Biochemist: How does a small helical protein hold a surface where greasy side chains lie among charged ones? That is the problem posed by this site on the Cyclic-phosphate processing Receiver domain-containing protein from Symmachiella.

The target: MTVDRVLMLEDEEERVVRFRKVLAKLNSALRLIVWETAHSMITEAPAELHNVAFISLDHDLYTESDIDPGDGLDVANFLVEQPPCCPVIIHTTNSPRAVYMTGALEIEGWEVIRAVPWGDNWIEEDWRYLVKEILRRPLDA

The starting binder, our first incumbent: MEELIEEAKAAAKMAEELLEEFEKKNKDVSPAFPAALYYFEKFEEKAEEGEEAFEMLREVLEWLMEIIERERRRLKQ

The two are predicted to dock like this:
């Protein structure tokens, strides 16, 4: 099975630009699909849950609108109802929620990896390292 | 500080032994394992720089120990 995409929950445009740059340098064949709200990701992800290299989730989402964007736990709860198909990175500073998301996903067979947003360059250094380790492992594709 | 350092040394030894067992059985470890070890080494180096880095080392040590236990069980399958 060949992977060709990465799914992401992230609402900060500055981070998205940096994520795209890092991913492209690691593997330019992988397309990064980003949702800014949990609702939109839950609605659209079923059509994208194939050939996924990994999923990367923030927890806390911000919007200027009155509409609640949900959070990463909403997406995790959706994913626990899906067959595990790839590793999941949780890239949030919200440690209690990251622990809860990790537990829920692991119980259902998902492989979970924590990325810690520590310092200014965590995307280019830490997230990059984690993604390299994921991409080194031959997926059962 | 000294208690956390002793726990860190024990965790590193356990991690090394487990990695050797996976290699001997020609099995791949979960990517969660090198991820936790990466952060453990990072925050072990930074623990003296401030209270925040020290607290991160404590949290990461817990991740590493949980992963070691899980991978040890998986290895026996």
């Amino acid at each position: 099975m060949t992977v060709d995409r990465v799914l992401m929950l992230e609402d900060e445009e500055e981070r998205v630009v940096r994520f795209r740059k890092v991913l492209a340098k690691l593997n330019s064949a992988l397309r990064l699909i980003v949702w800014e709200t949990a609702h939109s990701m839950i609605t659209e992800a079923p059509a994208e849950l194939h050939n996924v290299a990994f999923i990367s989730l923030d927890h806390d989402l911000y919007t200027e609108s009155d509409i609640d964007p949900g959070d990463g736990l909403d997406v995790a709860n959706f994913l626990v109802e899906q067959p595990p198909c790839c590793p999941v990175i949780i890239h949030t500073t919200n440690s209690p929620r990251a622990v809860y998301m990790t537990g829920a996903l692991e119980i259902e067979g998902w492989e979970v990896i924590r990325a810690v947003p520590w310092g200014d360059n965590w995307i280019e250094e830490d997230w990059r390292y984690l993604v390299k380790e994921i991409l080194r492992r031959p997926l059962d594709a | 500080m000294e208690e956390l350092i002793e726990e860190a040394k024990a965790a590193a030894k356990m991690a090394e032994e487990l990695l050797e067992e996976f290699e001997k059985k020609n099995k791949d470890v979960s990517p969660a394992f090198p991820a936790a070890l990466y952060y453990f080494e990072k925050f072990e180096e930074k623990a003296e720089e401030g209270e925040e880095a020290f607290e991160m080392l404590r949290e990461v040590l817990e991740w590493l120990m949980e992963i070691i236990e899980r991978e040890r069980r998986r290895l026996k399958q």

Structural biologist: Mainly through its second and third helices, which meet the target's helices, a strand and a loop carrying Val116 and Trp118. Every structure and binding outcome here is a computational judgement, with nothing measured.

Biochemist: If the binder's Pro31 went to Glu and Arg70 to Ser, would it lose grip?

Structural biologist: Yes, its predicted grip loosens greatly. Pro31, in helix 2, rests against target Glu111, Ile134 and Arg137, while Arg70, in helix 3, forms a salt bridge with target Glu106. The variant has no reliable placement. Putting an acid near Glu111 and removing the bridge could both hurt.

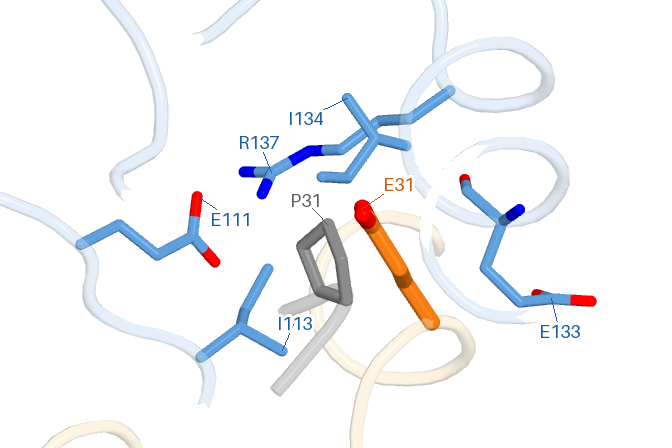
Pro31 to Glu overlaid on the earlier pose near target Glu111, Ile134 and Arg137, with the old side chain gray, the new orange and target residues blue. Dashes in these pictures mark polar contacts in a single prediction; some don't hold up in repeat predictions, and the text doesn't count them.

Biochemist: True or false: Pro31 to Asp with Glu52 to Tyr strengthens binding.

Structural biologist: False; predicted binding is far weaker. Binder Glu52, in a loop, originally touches target Trp118, but this variant cannot be docked with confidence. A carboxylate at 31 is again suspect, though again it has company.

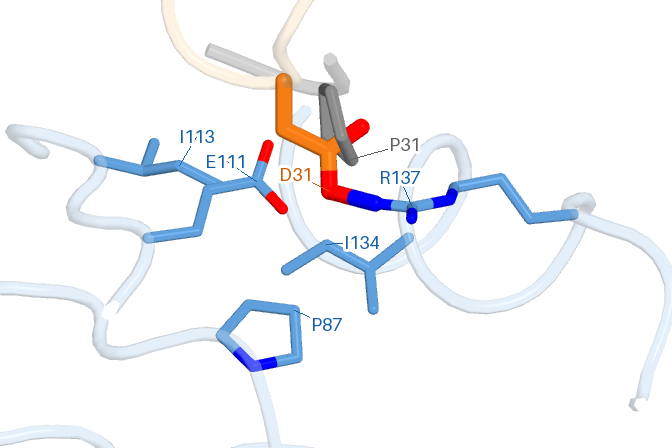
Pro31 to Asp near target Pro87, Glu111, Ile134 and Arg137.

Biochemist: Does Tyr38 to Phe with Arg70 to Asn bind more tightly than the incumbent?

Structural biologist: No, less tightly, by prediction. In helix 2, Phe38 still lies against target Asp126 and Tyr129, but lacks the hydroxyl that hydrogen-bonded to Asp126. Binder Tyr39 takes up a bond to that acid. Asn70 also gives up the bridge to target Glu106, so either polar loss may matter.

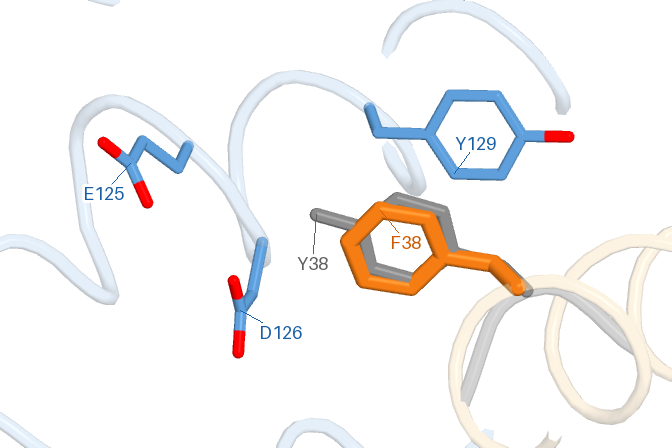
Tyr38 to Phe beside target Asp126 and Tyr129.

Biochemist: Is it correct that Phe43 to Lys with Met56 to Glu outperforms the incumbent?

Structural biologist: Incorrect; it is predicted to underperform. Lys43 in helix 2 and Glu56 in helix 3 both retain contact with target Trp118, but position 56 loses target Val116, and binder Ser30 loses its hydrogen bond to target Glu111. Charged groups probably cover this nonpolar patch less well.

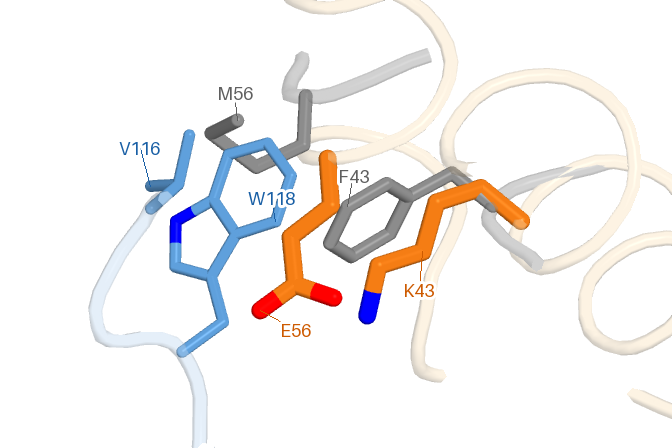
Met56 to Glu and Phe43 to Lys near target Val116 and Trp118.

Biochemist: How does Tyr39 to Arg with Phe43 to Gln affect recognition?

Structural biologist: Predicted recognition suffers badly. Tyr39, in helix 2, nestles against target Ala115, Val116, Asp126 and Leu130 and hydrogen-bonds to the Val116 backbone; Phe43 covers target Trp118. With both rings gone, no convincing complex emerges, perhaps because flexible polar chains cannot replace their broad faces.

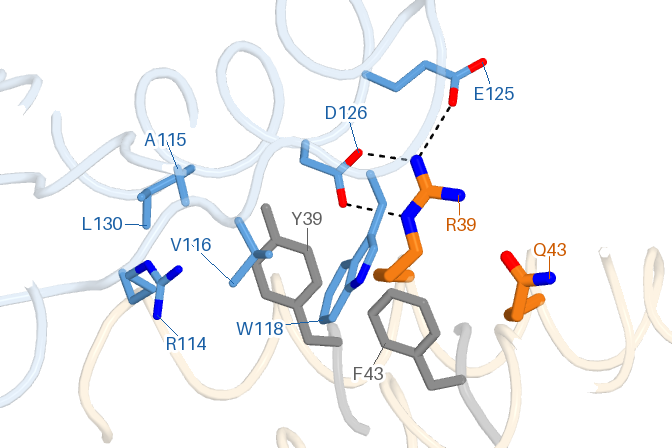
Tyr39 to Arg and Phe43 to Gln near target Val116, Trp118 and Asp126.

Biochemist: How does Ser30 to Asp with Glu59 to Ser fare against the incumbent?

Structural biologist: It fares worse in the model. Loop residue Ser30 hydrogen-bonded to target Glu111, whereas Asp30 brings a like charge close. In helix 3, Glu59 had a hydrogen bond to target Ser95 and a salt bridge to target Arg114; Ser59 only hydrogen-bonds to Arg114. Both mutations look electrostatically costly.

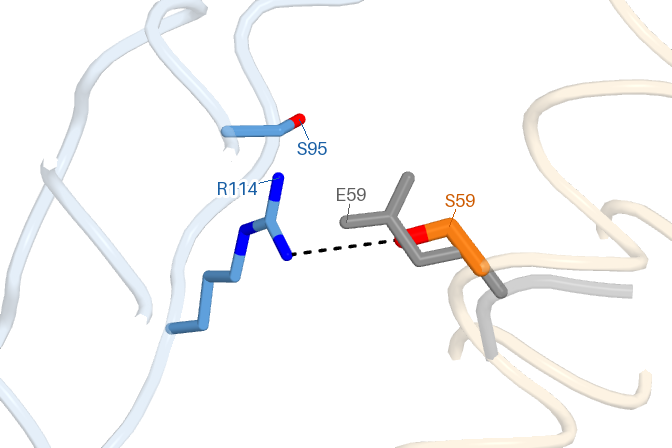
Glu59 to Ser beside target Ser95 and Arg114.

Biochemist: Would Tyr38 to Asn with Met56 to Thr lose grip?

Structural biologist: Yes, the computed grip loosens sharply, and the binder's position becomes uncertain. Both replacements are smaller. Asn may be too short to match Tyr38's reach to target Asp126 and Tyr129, and Thr to span target Val116 and Trp118 as Met56 does.

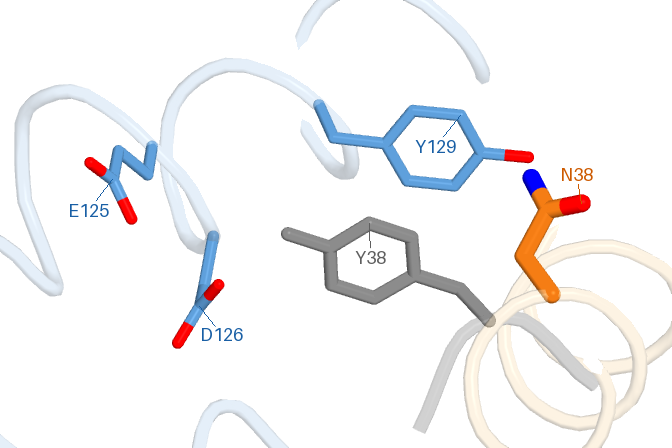
Tyr38 to Asn, overlaid on the earlier pose, near target Asp126 and Tyr129.

Biochemist: True or false: Tyr38 to Met with Ala53 to Phe strengthens binding.

Structural biologist: False; expected binding is much weaker, with no dependable pose. Met offers target Asp126 and Tyr129 neither a hydrogen-bond donor nor a ring. Ala53, in a binder loop, sits against target Trp118, where Phe might be crowded.

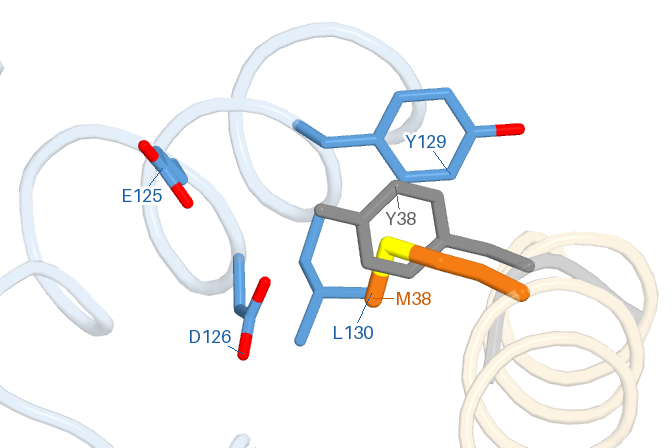
Tyr38 to Met near target Asp126, Tyr129 and Leu130.

Biochemist: Does Tyr39 to His with Lys42 to Ala bind more tightly?

Structural biologist: No, far less tightly in the prediction, which finds no settled arrangement. Ala cannot make the salt bridge from Lys42, in helix 2, to target Asp126. His is shorter than Tyr and may miss the target's Val116 backbone.

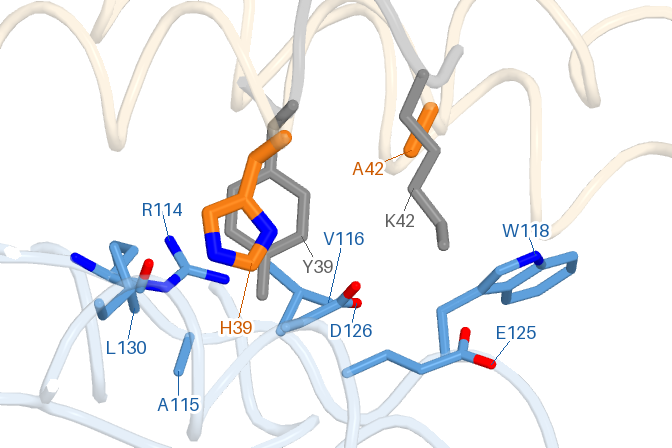
Tyr39 to His and Lys42 to Ala near target Val116, Glu125 and Asp126.

Biochemist: Is it correct that Tyr38 to Phe with Glu52 to Met outperforms the incumbent?

Structural biologist: Incorrect; it underperforms in the model. Met52 touches target Trp118 just as Glu did. Phe38 again keeps its packing but drops the hydrogen bond to target Asp126, with binder Tyr39 stepping in. Both Phe38 variants fall behind, suggesting that bond matters, though neither isolates it.

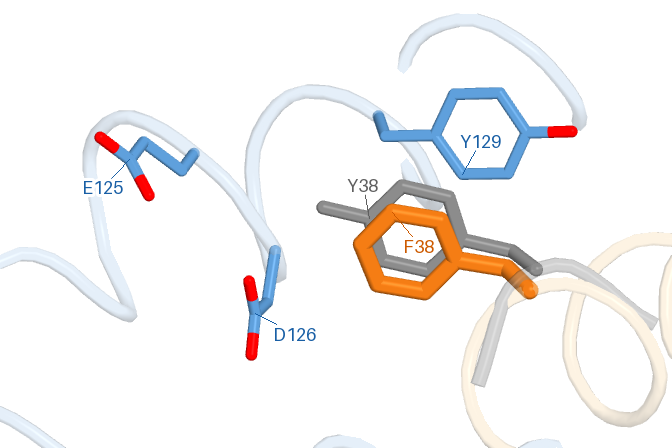
Tyr38 to Phe near target Glu125, Asp126 and Tyr129.

Biochemist: What does Pro31 to Leu with Pro34 to Ile do to recognition?

Structural biologist: Predicted recognition improves, making this the new incumbent. Leu31 keeps proline's partners, adds target Pro87 and Glu133, and hydrogen-bonds through its backbone to target Glu111, although binder Ser30 loses its bond there. Pro34 touched target Glu133; Ile34 reaches Tyr129 too. Larger aliphatic chains probably fill this surface better, and replacing prolines frees backbone amides in helix 2. The credit belongs to the pair.

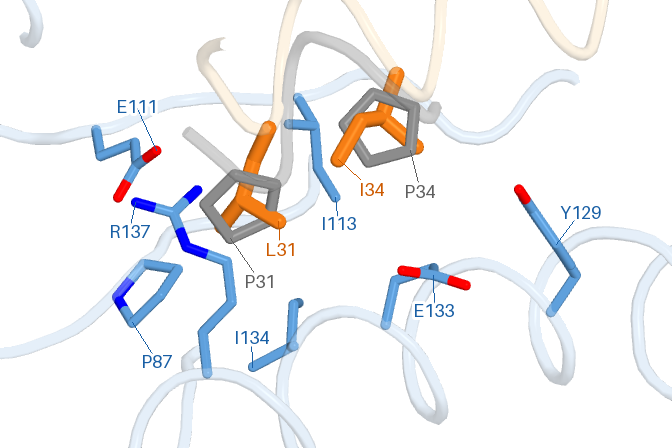
Pro31 to Leu and Pro34 to Ile near target Pro87, Glu111, Tyr129 and Ile134.

Biochemist: With Leu31 and Ile34 carried forward, how does Val29 to Pro with Tyr39 to Met fare?

Structural biologist: Far worse, by prediction, with no trustworthy complex. Loop residue Val29 only grazes target Arg137, though proline could reshape that loop. The likelier cost is at 39, where Met cannot reproduce tyrosine's hydrogen bond to the target's Val116 backbone.

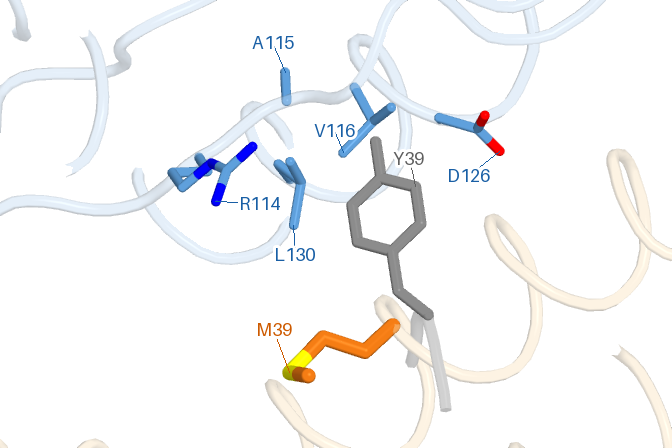
Tyr39 to Met, overlaid on the earlier pose, near target Ala115, Val116 and Asp126.

Biochemist: Would Met56 to Tyr with Val60 to Gln lose grip?

Structural biologist: Yes, the modelled grip loosens. Met56 touches target Trp118 in this incumbent, and Tyr56 adds Val116. In helix 3, Val60 had no stable contact, and Gln60 just brushes target Arg114 and Val116. These contacts don't explain the decline.

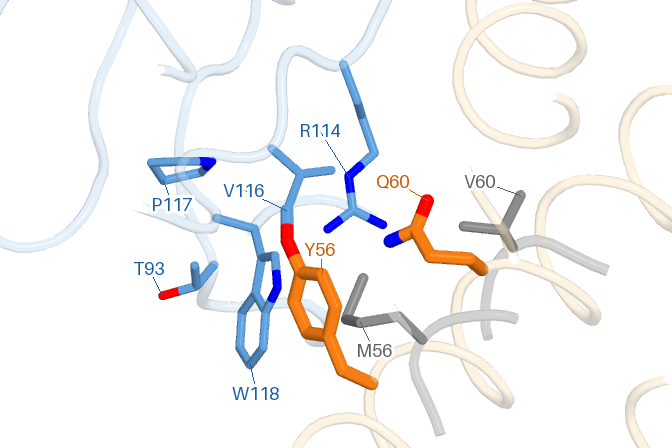
Met56 to Tyr and Val60 to Gln near target Arg114, Val116 and Trp118.

Biochemist: True or false: Tyr39 to Met with Met56 to Tyr strengthens binding.

Structural biologist: False; computed binding drops steeply and the docking is unresolved. Tyr56 allowed a defined complex in the previous variant, whereas Met39 has now twice accompanied its loss. That points toward Tyr39's fit against target Ala115, Val116 and Asp126.

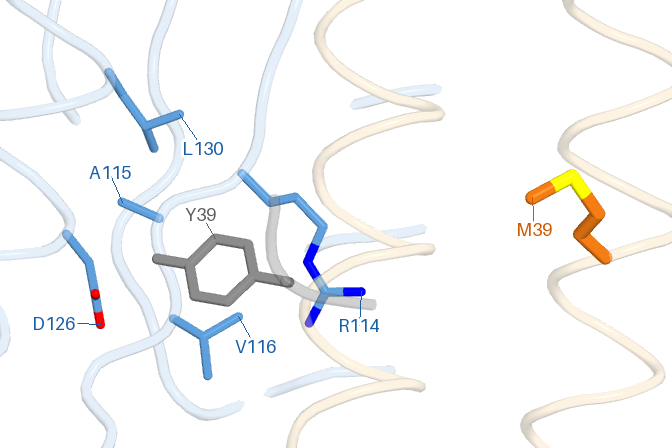
Tyr39 to Met, overlaid on the earlier pose, beside target Arg114, Val116 and Asp126.

Biochemist: Does Asp28 to Ser with Met56 to Tyr bind more tightly?

Structural biologist: No, less tightly, according to the model. Binder loop position 28 has no lasting target contact either way, and Tyr56 touches target Trp118 as Met did. Binder Lys42 even gains a salt bridge to target Glu125, so the contacts leave this unexplained.

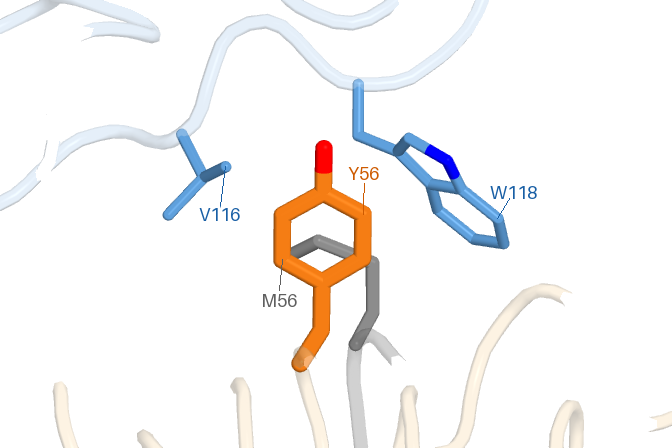
Met56 to Tyr beside target Val116 and Trp118.

Biochemist: Is it correct that Ile34 to Tyr with Lys42 to Met outperforms the incumbent?

Structural biologist: Incorrect; it is predicted to underperform severely, without a credible pose. Met42 lacks the charge that pairs with target Asp126, and Tyr may be too bulky for Ile34's place against target Tyr129 and Glu133.

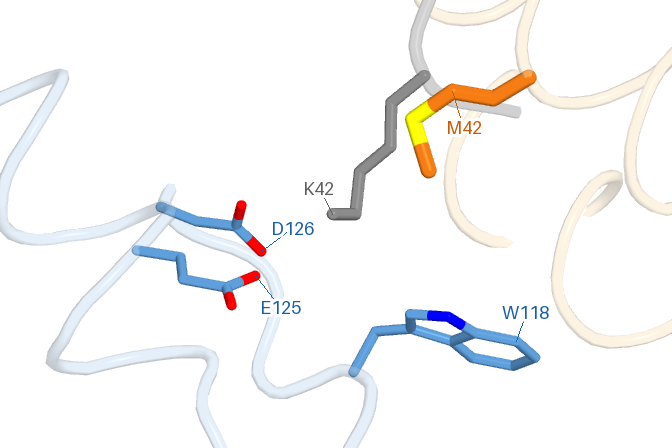
Lys42 to Met, overlaid on the earlier pose, near target Trp118, Glu125 and Asp126.

Biochemist: What does Tyr38 to His with Met56 to Tyr do to recognition?

Structural biologist: Predicted recognition improves, and this becomes the incumbent. His38, a smaller ring that can still donate a hydrogen bond, preserves the bond to target Asp126 and the packing with Asp126 and Tyr129. Tyr56 leaves target Trp118 for Thr93 and Val116 and hydrogen-bonds to the Pro117 backbone. Binder Tyr39 gains target Trp118 and a bond to the Arg114 backbone, though binder Glu59 loses its salt bridge. Since earlier Tyr56 variants fell behind, the benefit may depend on this rearrangement with His38.

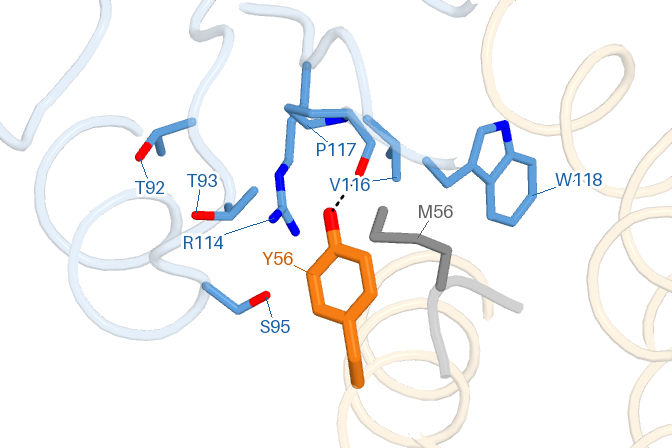
Met56 to Tyr near target Thr93, Val116 and Pro117, with the old binder overlaid on the new pose.

Biochemist: With His38 and Tyr56 carried forward too, how does Leu19 to Arg with Val60 to Gln fare?

Structural biologist: Much worse, as modelled. Val60 now rests on target Val116, and Gln60 loses that contact. Binder Tyr39 loses its bond to the target's Arg114 backbone, and binder Glu52 lets go of target Trp118 and Gly119. Position 19, in helix 1, makes no steady target contact before or after, but Arg there might disturb the binder's fold.

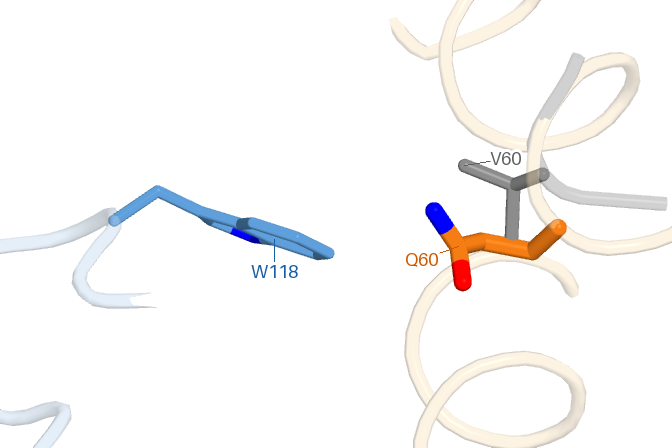
Val60 to Gln near target Trp118, with the old binder overlaid on the new pose.

Biochemist: Would Leu31 to Pro with His38 to Tyr lose grip?

Structural biologist: Yes, the predicted grip loosens greatly. Leu31 touches target Pro87, Glu111, Ile113, Ile134 and Arg137; proline retains only Glu111. Tyr38 makes the same contacts as His, but binder Tyr39 loses target Trp118 and the Arg114 backbone. The lost packing at 31 is a plausible cause, although both reversions may contribute.

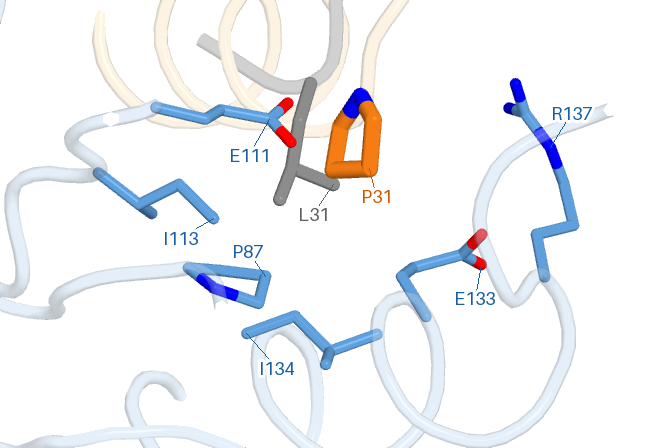
Leu31 to Pro near target Pro87, Glu111, Ile113, Ile134 and Arg137.

Biochemist: Which design comes out best overall?

Structural biologist: The one carrying Pro31 to Leu, Pro34 to Ile, Tyr38 to His and Met56 to Tyr. It is predicted to bind far better than the start, with a confidently modelled interface.

Its sequence: MEELIEEAKAAAKMAEELLEEFEKKNKDVSLAFIAALHYFEKFEEKAEEGEEAFEYLREVLEWLMEIIERERRRLKQ

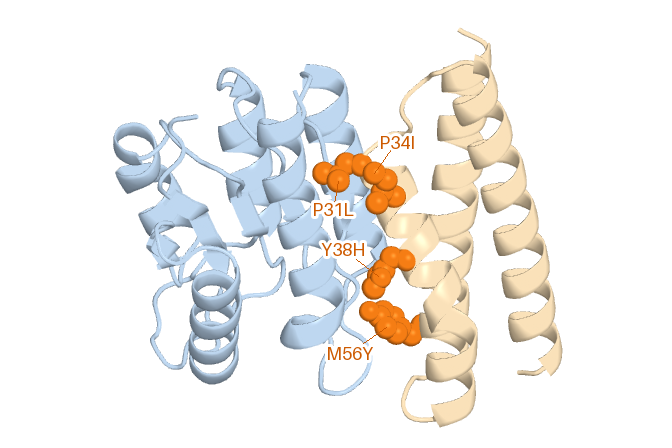
The whole final complex, with the target pale blue, the binder pale orange and side chains that differ from the start as orange spheres.

Biochemist: So what does this target want from a binder?

Structural biologist: Mutations came in pairs, so single-position preferences are inferences. Along helix 2, the predictions favor aliphatic side chains at 31 and 34, against target Ile113, Ile134 and Tyr129. They favor a hydrogen-bonding ring at 38 and a positive charge at 42 for target Asp126. At 39 they favor Tyr, which bonds to the target's backbone at Arg114 and Val116; every variant replacing it scores far worse.

Around target Val116 and Trp118, they favor aromatic or nonpolar cover from binder Phe43, Val60 and Tyr56, the last in company with His38. Binder Glu59 and Arg70 supply polar partners for target Ser95 and Glu106.

They disfavor acids at 30 or 31 near target Glu111, a return to proline at 31, losing the donor at 38 or the charge at 42, and charged or small polar replacements over the target's Val116 and Trp118 patch.